The starting design is a 75-residue helical minibinder modelled against large ribosomal subunit protein uL6.

Target sequence: MSRVGKQPVEIPSGVTVTVTPDNVVTVKGTKGQLEKAMHKDMKIAVEDNKVVVTRPSDSKNHKALHGLTRALINNMVIGVTEGFSKTLQLVGVGYKAQLKGKSLILNLGYSHPIEVASIEGVTFEIPDANTVVVKGINKELVGSVAADIRTFRKPEPYKGKGIKYSDEVIRRKEGKTGK

Starting binder sequence: EDFFAEFDFDEDDLEELLEAFFEGDEEAGRRVLRRMERKARRRGEEAEEAVEKLEEAFFFFPEEFNEMVMKLLNR

In silico complex, binder last:
Amino acid sequence: MSRVGKQPVEIPSGVTVTVTPDNVVTVKGTKGQLEKAMHKDMKIAVEDNKVVVTRPSDSKNHKALHGLTRALINNMVIGVTEGFSKTLQLVGVGYKAQLKGKSLILNLGYSHPIEVASIEGVTFEIPDANTVVVKGINKELVGSVAADIRTFRKPEPYKGKGIKYSDEVIRRKEGKTGK
Amino acid sequence: EDFFAEFDFDEDDLEELLEAFFEGDEEAGRRVLRRMERKARRRGEEAEEAVEKLEEAFFFFPEEFNEMVMKLLNR
């Protein structure tokens, strides 16, 4: 592991990071604000437009908490500046996505369409009928919502029908052409 | 019942994945996960599902990922 070859979390212009004595980190940016309490064993400092996380020892537990704390702060910084999105593809004849106000309506070959109610902090976009973009500033929330949507029709191995992540490779089983 | 507690991941792979997580090195993490996926294919669908869940956590759910890996390394 090379801590020297990896940077602290960079703080872009327009982003404010504050840390309380109880390790509550608040990150404010152009897209909003996030706040999270970090593990008390980690030392978190804001220096020269960087967030530096220091662990008290090289124990496996402290290394894990150090990596976790850094990842969470980095995600917060990106979230309040750029935001996060997860793109889903609907693969299958007759599958489509539509907006109903802020809610998502999915036709996935079931007898009834599936309605995904609006979720605070999450925006759905449908650039075309086979594509759903889940957007928000909270990476974990975006990921969780995208994962829930995928579970309505996970990709099947024979024809690749279902809901897949845009960067997901679906391995098809040789010798069958199901449907 | 803890699905990951029953699955025998290669400890060296898990440690390497955790190191990639520490460094924020997604490319290194992806390389390890591809290797783990190849090994899982030889062991069956249950192993493949386990690696898929680990990959999802690595990229999107850092608290869950940290808990999963530390639990596996400490058993």

The binder lies across two helical stretches of the target. Binder F21, F22, N66 and M70 cover the stretch from target K60 to A71, while binder F60 and F61 rest against the stretch from target K139 to S144. Salt bridges link binder E15, E37, E52 and E63 to target K60, R171, R150 and K36, respectively. All structures and changes in binding described here are computed, and none has been checked by experiment.

## Design 1: E19L

Does binding survive E19L intact? No, it is predicted to weaken. Binder E19, in helix 2, only grazes target M1, and with leucine there the complex cannot be modelled with confidence. So faint an original contact does not explain the loss. The starting design remains the best so far.

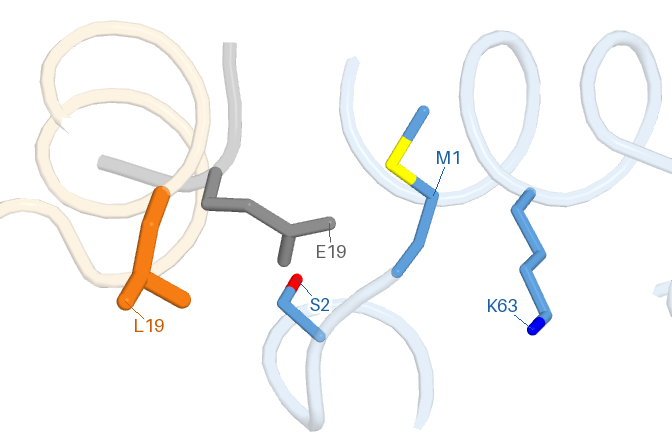
Binder swap E19L near target M1, S2 and K63, with the old side chain in gray, the new one in orange and target residues in blue. Each close-up shows one of several predicted models, with close polar atoms joined by dashes; the text goes by what most predictions agree on, which may be fewer bonds.

## Design 2: F60W

Is F60W bad news for binding? No, it is good news: predicted binding rises. Binder F60, in helix 4, lies against target K86, K139 and G143. Tryptophan keeps those partners and also reaches target F84 and V142, so its larger ring probably fills this partly hydrophobic site more completely. This becomes the best design so far.

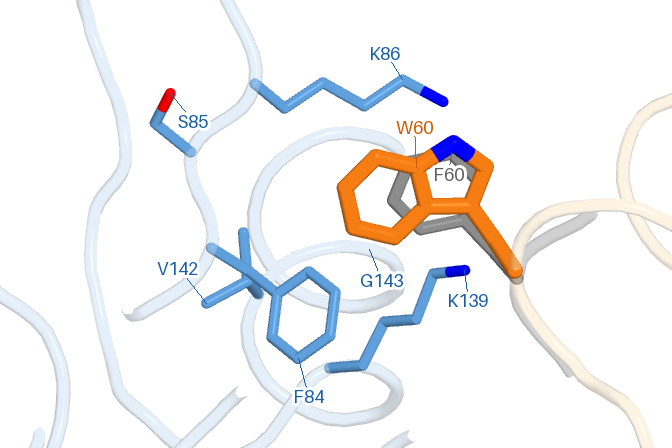
Binder swap F60W among target F84, S85, K86, K139, V142 and G143.

## Design 3: F61S

Can I make F61S without worrying about losing binding? No, binding is expected to drop. Binder F61, in the loop after helix 4, covers target E140, G143 and S144, whereas serine just brushes E140. Binder R41 also loses touch with target R171, and binder E56 loses its hydrogen bond to target Y165. Glycine and serine leave the target helix open to a flat ring, and a small polar replacement probably cannot cover it. The swap is dropped.

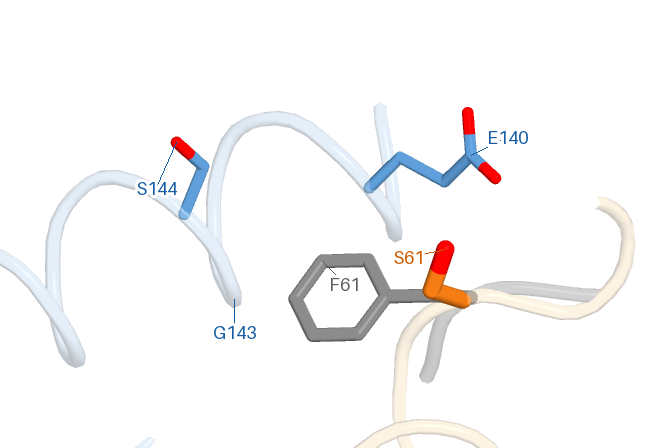
Binder swap F61S beside target E140, G143 and S144.

## Design 4: E56D

Does E56D damage the interface? No, predicted binding holds about level. Binder E56, in helix 4, hydrogen-bonds to target Y165, while the shorter aspartate finds no lasting partner. Contacts from binder R41 to target R171 and binder F61 to target E140 also lapse. The hydrogen bond seems dispensable, but nothing is gained, so E56 stays.

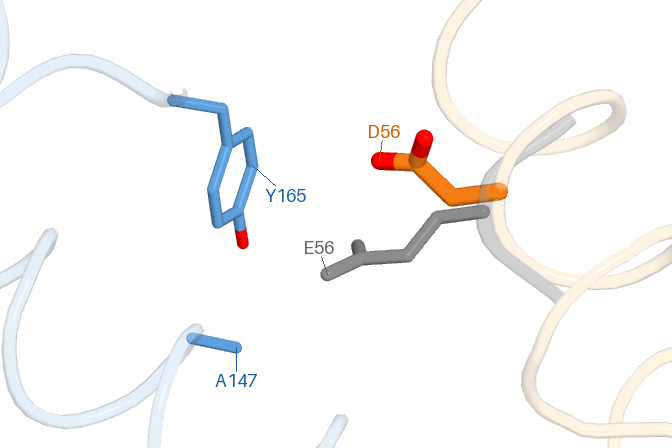
Binder swap E56D near target A147 and Y165.

## Design 5: E11P

Is binding still intact after E11P? Yes, it is predicted to be about the same. Neither glutamate nor proline at this position in binder helix 2 keeps up any contact with the target. Proline often disrupts helices, but it may be tolerated here because it sits near the start of one. The swap is not kept.

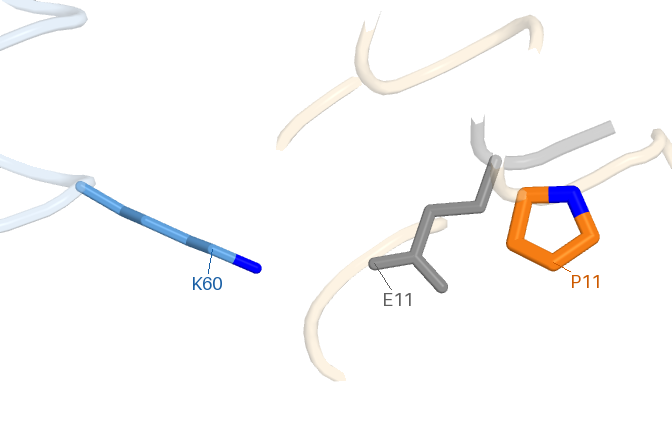
Binder swap E11P, shown with target K60.

## Design 6: R41I

Does R41I spell trouble for binding? No, the prediction is neutral. Binder R41, in helix 3, leans against target R171, bringing positive charges together. Isoleucine keeps the contact and removes the like-charge pairing, yet brings no clear benefit, which suggests that the repulsion costs little. The best design so far is unchanged.

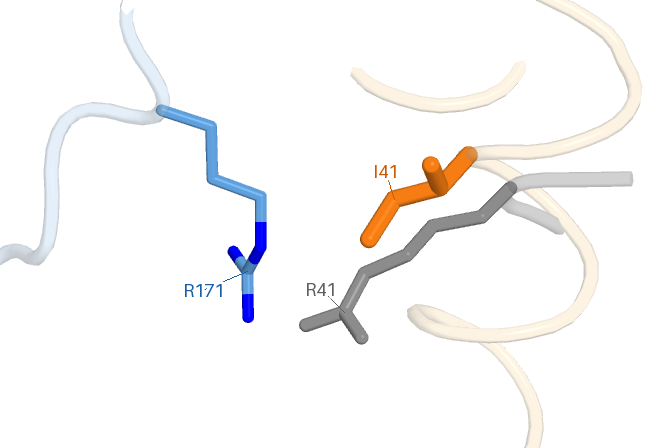
Binder swap R41I next to target R171.

## Design 7: E23I

Can I use E23I without giving up binding? Yes, binding is expected to hold steady. In the best design so far, E23 in helix 2 rests against target K6 and forms a salt bridge with it. Isoleucine only skims target K6 and R70, and binder R41 slips off target R171. The salt bridge apparently adds little, as is common for pairs exposed to water. E23 stays.

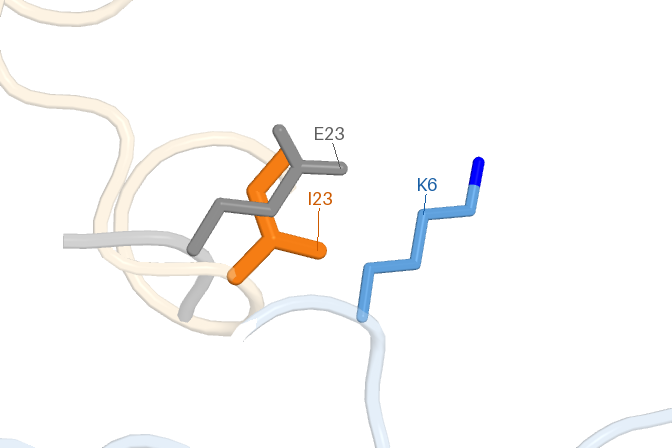
Binder swap E23I next to target K6.

## Design 8: F61G+E63R

Does F61G+E63R harm the interface? Yes, predicted binding suffers badly. Glycine at binder position 61 gives up the ring's hold on target E140, G143 and S144. In helix 5, binder E63 pairs with target K36 and touches target L68 and L72. Arginine loses those leucine contacts and puts a like charge near K36, though it gains a salt bridge to target E140.

Elsewhere, binder E56 settles against target Y165, while binder R41 and P62 part from target R171 and L72. Losing the ring and reversing the charge could both hurt, and their shares cannot be separated. Neither swap is kept.

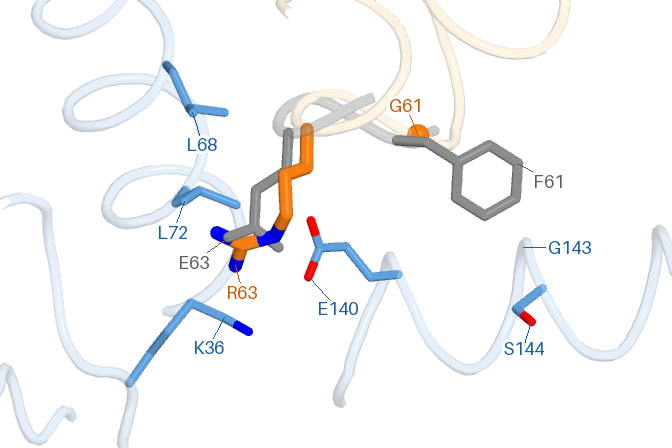
Binder swaps F61G+E63R among target K36, L68, L72, E140, G143 and S144.

## Design 9: N66H

Does binding come through N66H intact? Yes, and it is predicted to improve. Binder N66, in helix 5, touches target A64 and L68, and histidine extends that contact to L65. Its ring probably covers this nonpolar patch better than a small amide does.

The neighbors shift too. Binder F21, F22 and P62 gain contact with target A64, K60 and A71, respectively, while binder E63 leaves target L68 and binder M70 leaves target K60 and A64. The best design so far now carries F60W+N66H.

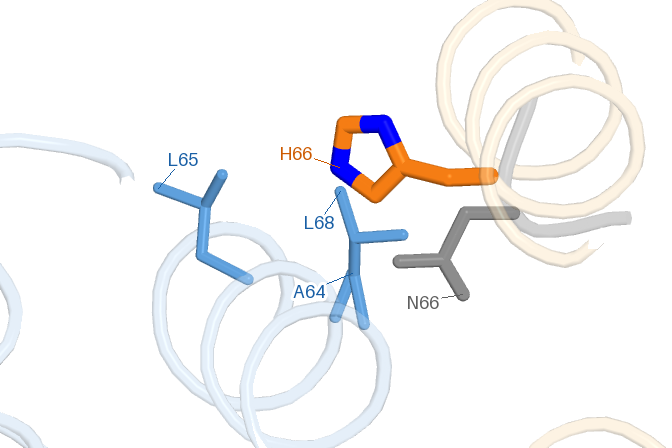
Binder swap N66H against target A64, L65 and L68.

## Design 10: E23Q+F61L

Is E23Q+F61L bad news for binding? Yes, predicted binding falls steeply. Beforehand, binder E23 touches target K6, and binder F61 covers target E140, G143 and S144. Afterward, no reliable placement of the binder emerges, so there are no new contacts to read. The earlier swaps at these positions make the lost ring the likelier cause, but this pair alone cannot settle it. Both are dropped.

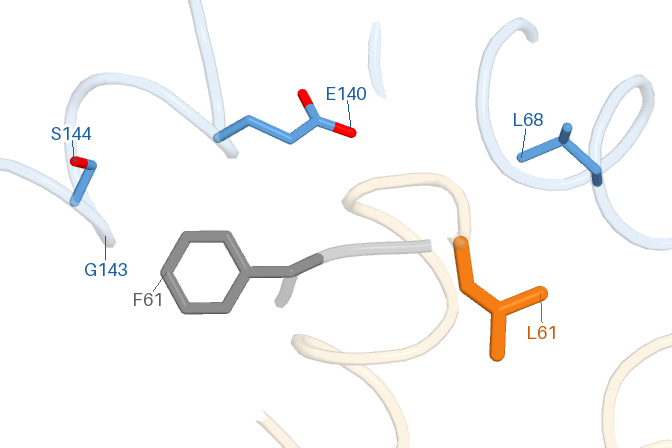
Binder swap F61L near target L68, E140, G143 and S144, with the variant laid onto the earlier design's pose.

## Design 11: F22E

Can I make F22E without worrying about binding? Yes, binding is expected to stay about level. Binder F22, in helix 2, lies along target K60, K63 and A64. Glutamate stays with K63, touches target G67 and adds a backbone hydrogen bond with target R70.

Binder M70 regains target A64, binder F21 and L73 lose target A64 and K60, and binder E63 comes near the like charge of target E140. This lysine-lined site evidently does not require a ring, but the swap offers no gain and is not kept.

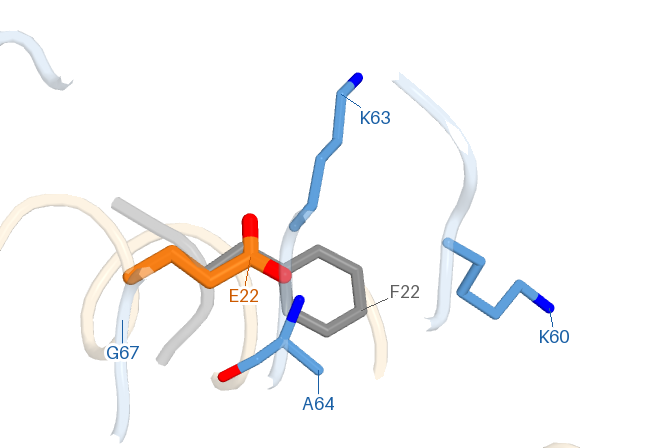
Binder swap F22E near target K60, K63, A64 and G67.

## Design 12: F61L

Does F61L by itself damage the interface? Yes, predicted binding suffers greatly. The binder adopts a different pose, in which L61 touches target L68 instead of E140, G143 and S144. Leucine is hydrophobic too, so the size and flatness of phenylalanine are probably what seat the binder here. This swap alone could account for the loss in design 10. F61 stays.

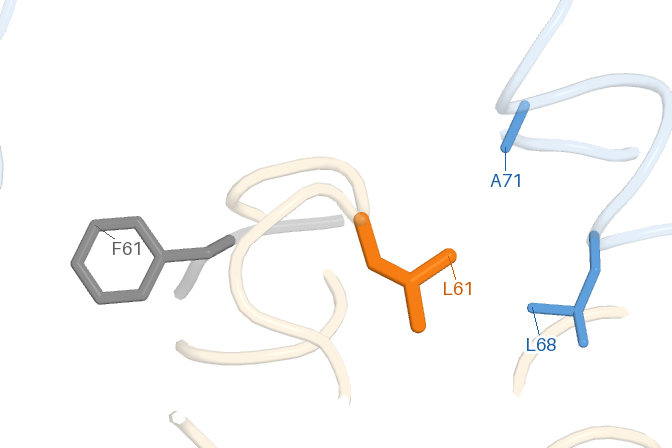
Binder swap F61L near target L68 and A71, with the earlier binder laid onto this variant's pose.

## Design 13: F21L

Does binding withstand F21L? No, it is predicted to weaken. Binder F21, in helix 2, covers target A64, G67 and L68, whereas leucine makes only glancing contact with G67, L68 and A71. Binder F22 and L73 both lose target K60, although binder E23, E63 and M70 pick up target G5, L68 and A64, respectively. Leucine seems too small for the shallow hollow that glycine and alanine leave on this helix. The swap is dropped.

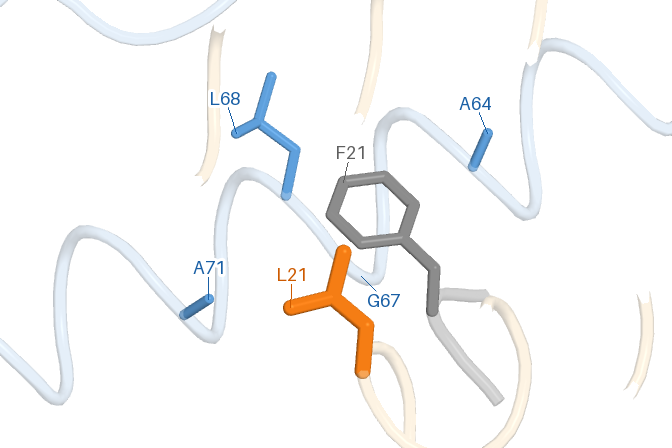
Binder swap F21L against target A64, G67, L68 and A71.

## Design 14: F21W

Is F21W a problem for binding? No, predicted binding is about unchanged. Like phenylalanine, tryptophan covers target G67 and L68. It also reaches target A71 and hydrogen-bonds to the backbone of target A64. Binder F22 and E23 gain backbone hydrogen bonds, while binder E63 and M70 lose target L72 and N61. Taken with F21L, this suggests that the site favors an aromatic ring, with no clear reward for a larger one. F21 stays.

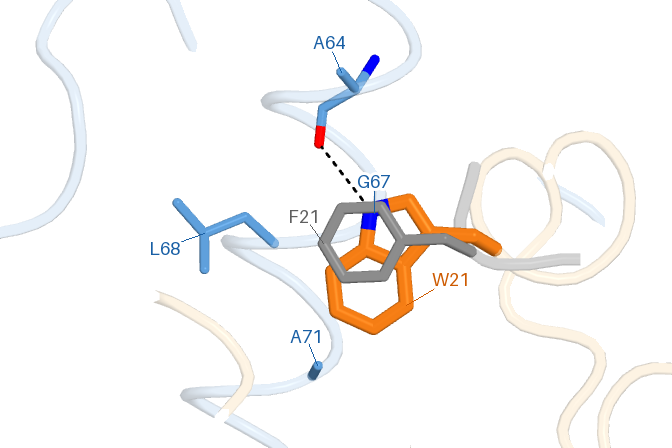
Binder swap F21W against target A64, G67, L68 and A71.

## Design 15: F22I+E64R

Can I make F22I+E64R without losing binding? Yes, binding is expected to improve. Binder I22 keeps the phenylalanine's contacts with target K63 and A64, gives up K60 and adds a backbone hydrogen bond with target R70. Binder position 64, in helix 5, has no lasting target contact as either glutamate or arginine.

Binder L18, E63 and M70 gain target K60, L68 and A64, respectively, while binder F21, M70 and L73 lose target A64, N61 and K60. The R70 bond also appears with F22E, which brings no gain, so it is unlikely to be the whole explanation. Neither swap is tested alone, and both join the best design so far.

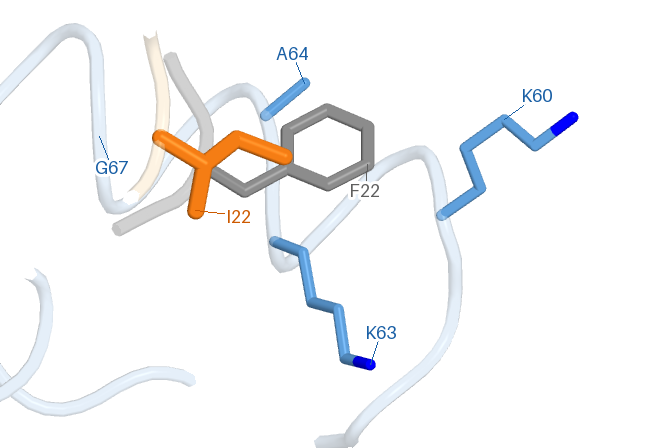
Binder swap F22I near target K60, K63, A64 and G67.

## Design 16: E37L+P62R

Does E37L+P62R hurt the interface? Yes, predicted binding suffers. Binder E37, in helix 3, forms a salt bridge with target R171, whereas leucine finds no stable partner. In helix 5, binder R62 keeps proline's contacts with target A71 and L72 but brings a positive charge near target K139. Binder M70 regains target K60. The lost salt bridge, the repulsion or the loss of proline's rigidity could each contribute. Neither swap is kept.

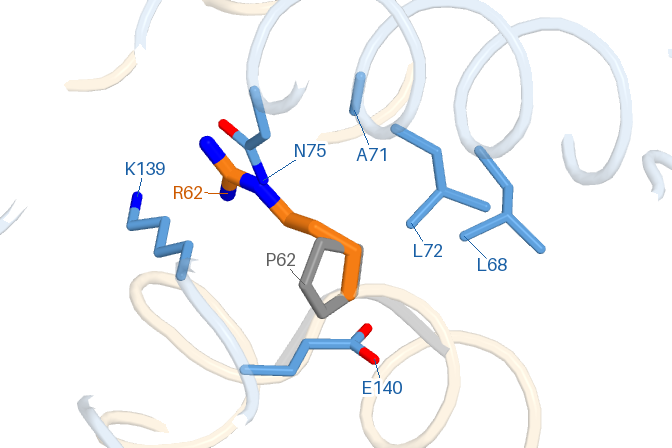
Binder swap P62R among target L68, A71, L72, N75, K139 and E140.

## What this target wants

The best design overall is design 15, which carries F22I+F60W+E64R+N66H. It is predicted to bind far better than the starting design, and its interface is modelled with confidence.

Final binder sequence: EDFFAEFDFDEDDLEELLEAFIEGDEEAGRRVLRRMERKARRRGEEAEEAVEKLEEAFFWFPERFHEMVMKLLNR

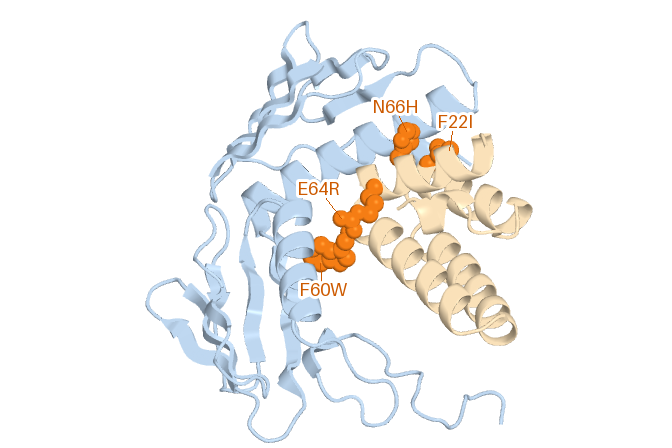
The whole final complex, with the target in pale blue, the binder in pale orange and the side chains that differ from the start as orange spheres.

The predictions favor rings at the main contact sites. Binder position 61 wants phenylalanine over target E140, G143 and S144, and position 60 does better with tryptophan, reaching target F84 and V142. Along the other target helix, binder position 21 suits phenylalanine or tryptophan near target L68, and position 66 favors histidine against target A64, L65 and L68.

Binder position 22 is more permissive, with isoleucine favored in combination with R64. Positions 11, 23, 41 and 56 each accept the single swap tried with little predicted change.

The models argue against smaller, nonaromatic side chains at binder positions 21 and 61, and against leucine at 19, for reasons that remain unclear. More tentatively, since these positions change only in paired swaps, they favor keeping binder E37 and E63 opposite target R171 and K36, and keeping P62 rather than placing an arginine near target K139.